# Minibinder variants against CcmA

Target, the Bacteroidota cell shape protein CcmA: MAKEVVANTGAMYNALTNGSKIVGKIFADSDFRIDGDVEGTITCNGKVVIGQKGFLKGSISCVNAEIVGTVEGDIVVTETLSLRSTAVIKGEVKTKVLMVEPNAVFNGTCSMKEDELSLSASE

Starting minibinder, 69 residues: SSSLYIEIGSYEFELKDGVMLARSKKGVVDLKEKFKRKGIKPDESLEEGAVFLALALLFAKEEEEKAKQ

Folding the sequences together gives this model.
């Protein structure tokens, strides 16, 4: 009757499945996994995972990120951004720590200076 | 508790404490109630967040189609 969901998903509350597309803004208080398409912005108070079939065009702002799929645009991560071997990134990255696996594609820039984030707040 | 909030066009969607709402200038719609009345029953194996995303996307698509007519 009841079917057990994948046990190791833990507290991953939210997942956009492959074949779905959101055009707009996503705000999440917990970890969020994307296996579909997003055009716009993602703001997450936790970890964002872009799965191998996931695609984002726009921006991400989060605490930690793991990219297996594709991101075109801006990524702001306050702790660690991890690029797995299938990752394709085109754009600008601001993060404290950048981890890159062999064969990941990164076409853009990376800044690891925290005070660059505060400049927009000071206006 | 966890929450999920999505903006699509002029609509705001919120999942909080098991309640799934769509908000606009026209008012607030309970997504589960709306689609239950239309006979739409989400797959019982889906996690709550996935159900919310599916209903929000369906709602937004329906509202976009109405606006084109």
């Amino acid at each position: 009757m009841a079917k057990e969901v994948v046990a190791n998903t833990g507290a991953m509350y939210n997942a956009l499945t492959n074949g779905s597309k959101i055009v707009g803004k996503i705000f999440a208080d917990s970890d969020f996994r994307i296996d579909g398409d997003v055009e716009g912005t993602i703001t997450c108070n936790g970890k964002v995972v872009i799965g191998q079939k996931g695609f984002l065009k726009g921006s991400i702002s989060c605490v930690n990120a793991e990219i297996v799929g594709t991101v075109e645009g801006d990524i702001v991560v306050t702790e660690t951004l991890s690029l797995r071997s299938t990752a394709v990134i085109k754009g600008e990255v601001k993060t404290k720590v950048l981890m890159v696996e062999p064969n990941a594609v990164f076409n853009g820039t990376c800044s690891m200076k925290e005070d660059e984030l505060s400049l927009s707040a000071s206006e | 508790s966890s929450s999920l909030y999505i903006e699509i066009g002029s609509y705001e969607f919120e999942l909080k404490d098991g309640v799934m709402l769509a908000r606009s200038k026209k008012g607030v719609v309970d997504l589960k109630e709306k689609f239950k009345r239309k006979g739409i029953k989400p797959d019982e194996s889906l996690e709550e967040g996935a159900v919310f995303l599916a209903l929000a996307l369906l709602f937004a698509k329906e509202e976009e189609e109405k606006a084109k007519q």

The site comprised target strands and neighbouring loops between Met12 and Phe32. The binder's Ser3, Tyr5 and Glu7, in and just before strand 1, paired backbone to backbone with target Asp29, Phe27 and Lys25. Its Leu4, Ile6 and Ile8, together with Leu53 and Leu57 of helix 2, covered a largely hydrophobic patch that included target Leu16, Ile22, Ile26 and Phe32.

All structures and binding outcomes here were computed, not measured. Each mutant was built on and compared with the baseline, the best design up to that point. Residues belong to the binder unless marked as the target's.

1. Scoring leucine 4 to phenylalanine with leucine 53 to tyrosine suggested poorer binding. Leu4 had rested against target Asn14, Ala28 and Phe32, and Leu53 against target Ala15, Leu16 and Phe32. The aromatic rings may have crowded this shared patch, but the mutant could not be placed reliably, so its contacts were unknown. The starting design remained the baseline.

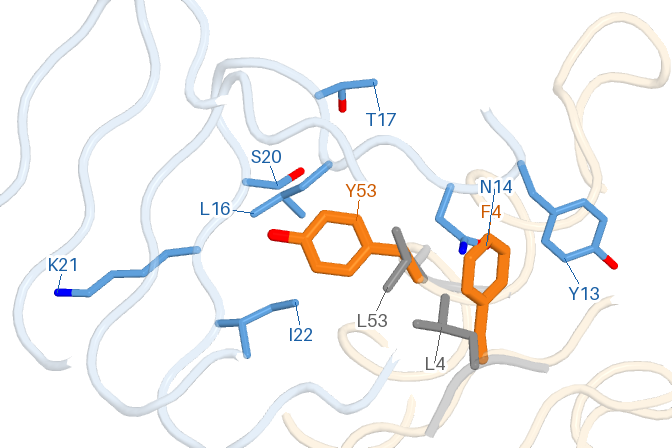
Leucine 4 to phenylalanine and leucine 53 to tyrosine, overlaid on the earlier pose, with old side chains gray, new ones orange and target residues, including Asn14, Leu16 and Ile22, blue. These views use one predicted model apiece and draw its polar contacts as dashes; the text counts only contacts that most of the models share.

2. With glutamate 47 to serine and leucine 53 to valine, predicted affinity rose sharply. Glu47, in the loop before helix 2, had only grazed target Met12 and Tyr13, whereas Ser47 lay against target Tyr13 and hydrogen-bonded to its backbone. Val53 retained only target Leu16, and Ile8 lost contact with target Ile22. The new bond and the smaller helix residue may both have helped, but their effects were not separated. This mutant became the baseline.

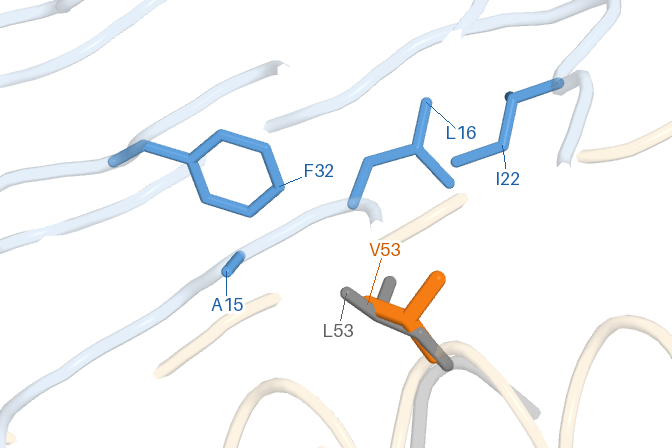
Leucine 53 to valine, with target Ala15, Leu16, Ile22 and Phe32.

3. Incorporating leucine 4 to methionine and tyrosine 5 to arginine was predicted to reduce affinity. In strand 1, Met4 kept target Ala28 and Phe32 but lost target Asn14. Arg5 preserved both the backbone pairing and the packing with target Phe27, while Ser3 and Ile8 gained packing. The contacts did not clearly explain the decline, and the pair was not kept.

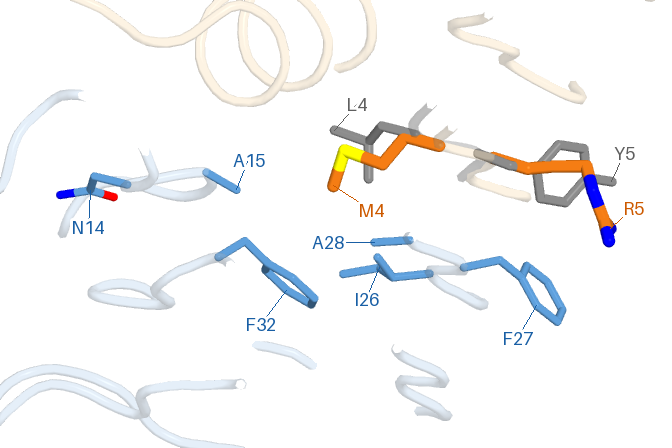
Leucine 4 to methionine and tyrosine 5 to arginine, with target Asn14, Phe27, Ala28 and Phe32.

4. Predicted binding after valine 53 to methionine was reduced. The longer side chain reached from helix 2 to target Ala15 as well as Leu16, so added contact brought no benefit. Fitting a larger, more flexible residue here may have cost more than it returned. Val53 stayed.

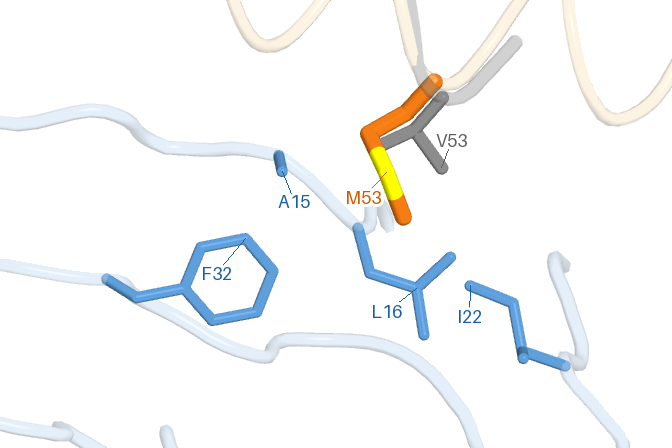
Valine 53 to methionine, with target Ala15, Leu16, Ile22 and Phe32.

5. The mutant with serine 1 to tryptophan and valine 53 to isoleucine underperformed the baseline in modelled binding. At the N-terminus, either residue only brushed target Asp29. Ile53 exchanged target Leu16 for target Asn14 and Phe32. Extra bulk at position 53 may again have been unhelpful, though the tryptophan could also have contributed. Neither was retained.

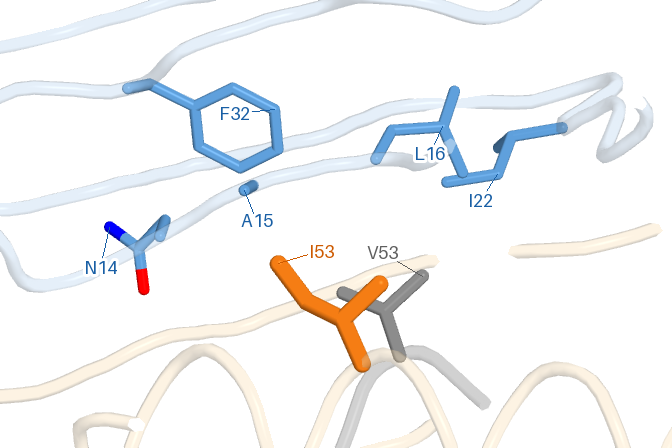
Valine 53 to isoleucine, with target Asn14, Leu16 and Phe32.

6. Scoring serine 47 to glutamine suggested weaker binding. The loop residue lost its hydrogen bond and packing with target Tyr13 and merely skimmed target Ala11, although Ile8 regained target Ile22. Glutamine can form hydrogen bonds, but its amide probably sat too far out to replace the serine hydroxyl. The baseline was unchanged.

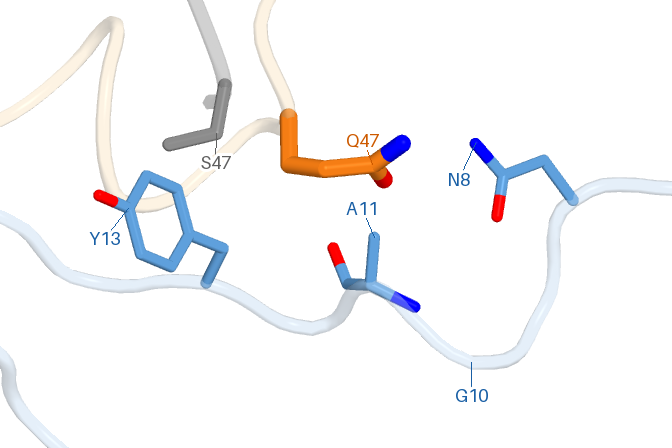
Serine 47 to glutamine, with target Asn8, Gly10, Ala11 and Tyr13.

7. When the binder carried glutamate 48 to tyrosine, its computed affinity fell. Neither residue, at the start of helix 2, made lasting contact with the target. The binder shifted on the site and Ile8 met target Ile22, but no direct contact accounted for the result. Glu48 stayed.

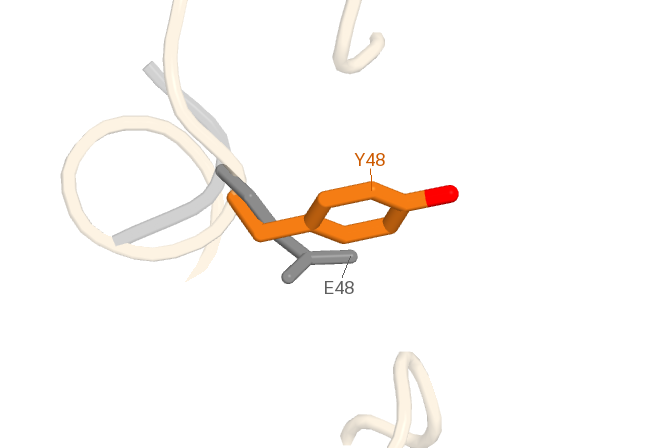
Glutamate 48 to tyrosine, with the old binder overlaid on the new pose and no target residue near enough to draw.

8. Incorporating leucine 57 to tryptophan was predicted to reduce affinity greatly. Leu57 in helix 2 had sat against target Ile22. Trp57 instead lay against target Lys21 and hydrogen-bonded to its backbone, while Ile8 picked up target Ile22. These gains apparently could not replace a well-fitted aliphatic contact, and Leu57 was retained.

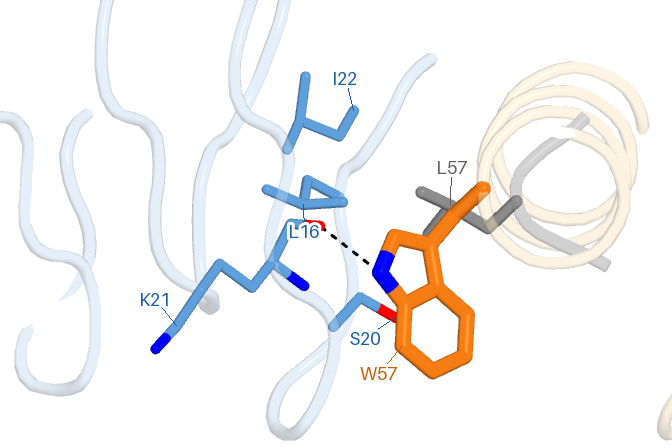
Leucine 57 to tryptophan, with target Leu16, Ser20, Lys21 and Ile22.

9. Modelled binding after glutamate 48 to asparagine and alanine 50 to phenylalanine was weaker. Position 48 still had no stable target contact. Ala50, early in helix 2, had lightly touched target Tyr13 and Ala15, whereas Phe50 pressed against target Asn14 and Thr17. Val53 gained target Ala15, but Leu4 lost target Asn14 and Ser47 lost its bond to target Tyr13. The ring may have disturbed the target loop, although it was not tested alone. Both substitutions were dropped.

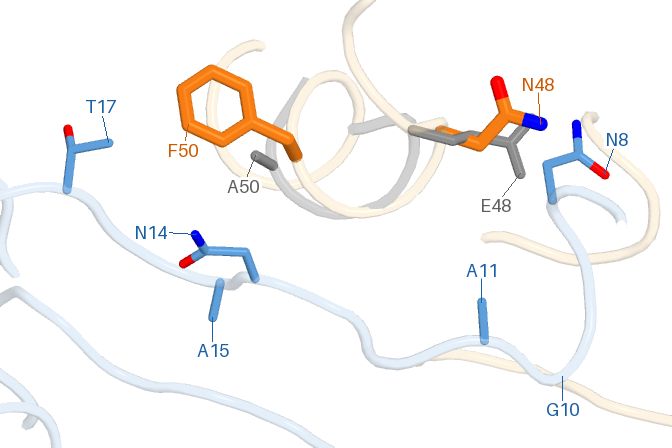
Glutamate 48 to asparagine and alanine 50 to phenylalanine, with target Asn14, Ala15 and Thr17.

10. The serine 47 to methionine mutant fell far below the baseline in predicted binding. Met47 gave up both the hydrogen bond and the packing with target Tyr13, leaving only a glancing contact with target Met12. A long side chain with no hydrogen-bond donor seemed poorly suited to this stretch of target backbone. Ser47 stayed.

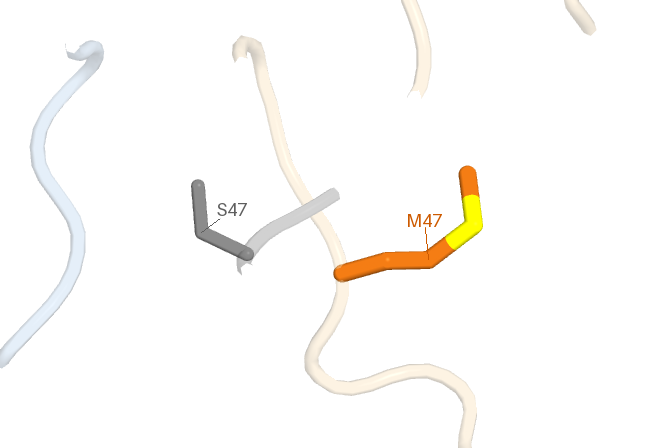
Serine 47 to methionine, with the old binder overlaid on the new pose and no target residue within drawing range.

11. Scoring leucine 57 to serine suggested much poorer binding. The small polar residue scarcely reached target Lys21 and Ile22, the latter of which leucine had covered. Taken with the tryptophan result, this implied that helix 2 needed a medium-sized hydrophobic side chain here. The baseline stood.

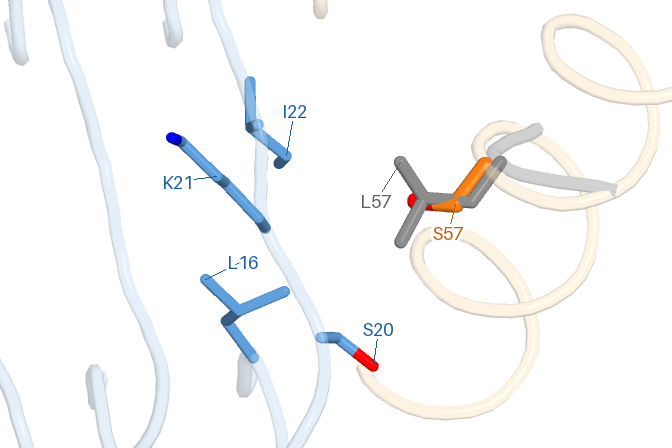
Leucine 57 to serine, with target Leu16, Ser20, Lys21 and Ile22.

12. With tyrosine 5 to glycine and serine 47 to isoleucine, expected affinity fell. Gly5 kept the strand pairing with target Phe27 but had no side chain to lay against it. Conversely, Ile47 still leaned on target Tyr13 but lost the hydrogen bond. Val53 gained target Ala15, and Leu4 lost target Asn14. Either substitution could have been responsible, and neither was carried forward.

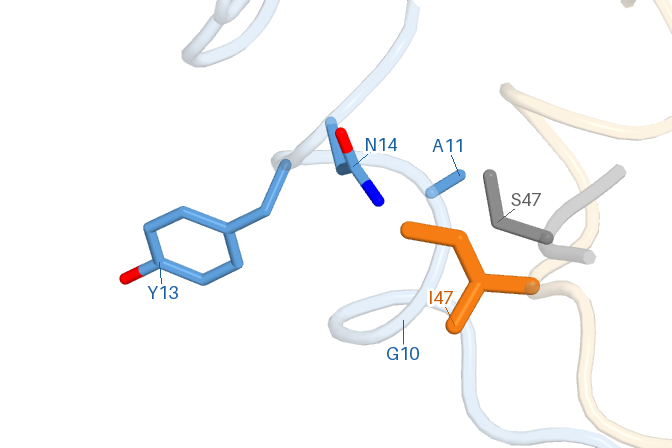
Serine 47 to isoleucine, with target Gly10, Ala11, Tyr13 and Asn14.

13. Incorporating serine 47 to threonine was predicted to lower affinity. Thr47 preserved the hydrogen bond to the backbone of target Tyr13 but no longer nestled against that residue. The added methyl group may have hindered a close fit, suggesting that size mattered as well as the hydroxyl. Ser47 was retained.

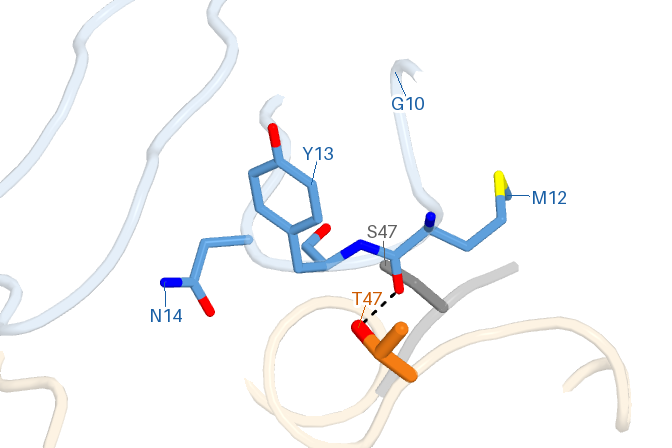
Serine 47 to threonine, with target Gly10, Met12, Tyr13 and Asn14.

14. Predicted binding after alanine 50 to threonine was improved. Where alanine had hardly reached target Tyr13 and Ala15, Thr50 hydrogen-bonded to the backbone of both. The backbone of neighbouring Gly49 also gained a bond to target Asn14. A small hydroxyl-bearing residue appeared to fasten the start of helix 2 to the target loop by satisfying its exposed peptide groups. This mutant became the baseline.

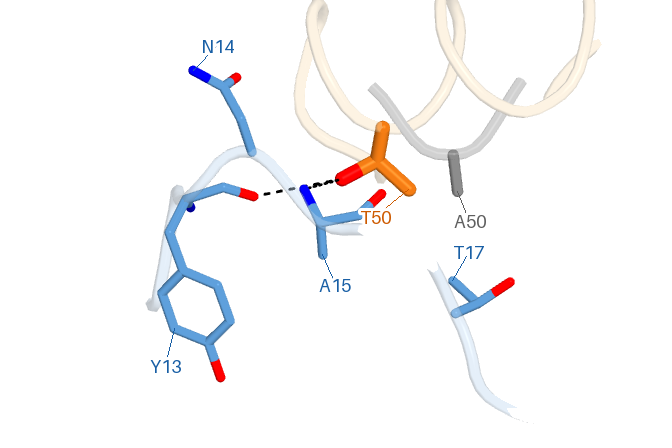
Alanine 50 to threonine, with target Tyr13, Asn14, Ala15 and Thr17.

15. The mutant with leucine 4 to alanine and tyrosine 5 to arginine greatly underperformed the baseline in computed binding. Ala4 kept target Ala28 but lost target Asn14 and Phe32, while Arg5 maintained the contacts with target Phe27. The binder moved, Leu57 gained target Leu16, and Gly49 lost its bond to target Asn14. Lost hydrophobic bulk at position 4 was a plausible cause, but the arginine may have shared in it. Neither was kept.

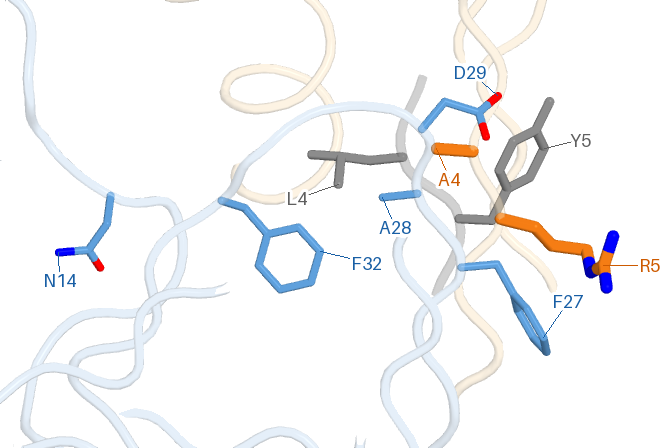
Leucine 4 to alanine and tyrosine 5 to arginine, with target Asn14, Phe27, Ala28 and Phe32.

16. Scoring leucine 4 to methionine suggested better binding. Met4 held target Ala28 and Phe32 while releasing target Asn14, and Ile6 moved from target Ile22 to target Ile26. The flexible side chain may have let the strand settle more comfortably, though the contacts did not establish this. The result pointed to Arg5 as the liability in mutant 3, with the caveat that the earlier baseline lacked Thr50. Met4 was kept.

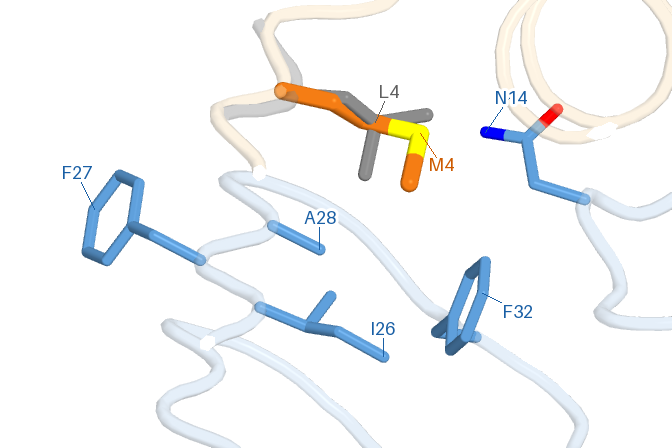
Leucine 4 to methionine, with target Asn14, Ile26, Ala28 and Phe32.

Mutant 16 was the best design overall, combining leucine 4 to methionine, glutamate 47 to serine, alanine 50 to threonine and leucine 53 to valine. Its predicted binding was far better than that of the starting design, and its interface was modelled with confidence.

Final sequence: SSSMYIEIGSYEFELKDGVMLARSKKGVVDLKEKFKRKGIKPDESLSEGTVFVALALLFAKEEEEKAKQ

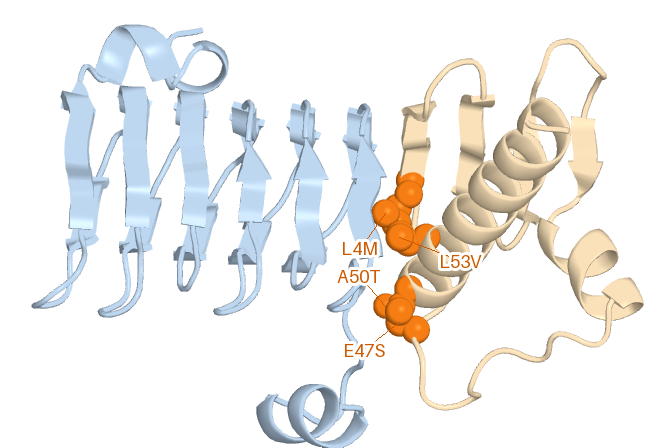
The whole final complex, with the target pale blue, the binder pale orange and side chains that differ from the start as orange spheres.

The predictions favored a binder whose positions 3, 5 and 7 paired with the backbone of target Asp29, Phe27 and Lys25, with hydrophobic side chains covering the adjacent patch. These were methionine at 4 against target Ala28 and Phe32, the unvaried isoleucines at 6 and 8, compact valine at 53 against target Leu16 and Phe32, and leucine at 57 against target Ile22. Tyrosine appeared preferable at 5, though it was never replaced alone. Facing the target loop from Tyr13 to Ala15, the predictions favored short hydroxyl side chains able to bond to backbone, namely serine at 47 and threonine at 50.

They disfavored longer or branched residues at 47, tyrosine at 48, methionine at 53, and either a bulky aromatic or a small polar residue at 57. On the weaker evidence of paired substitutions, they also argued against alanine at 4, arginine or glycine at 5, and aromatic rings at 4, 50 and 53.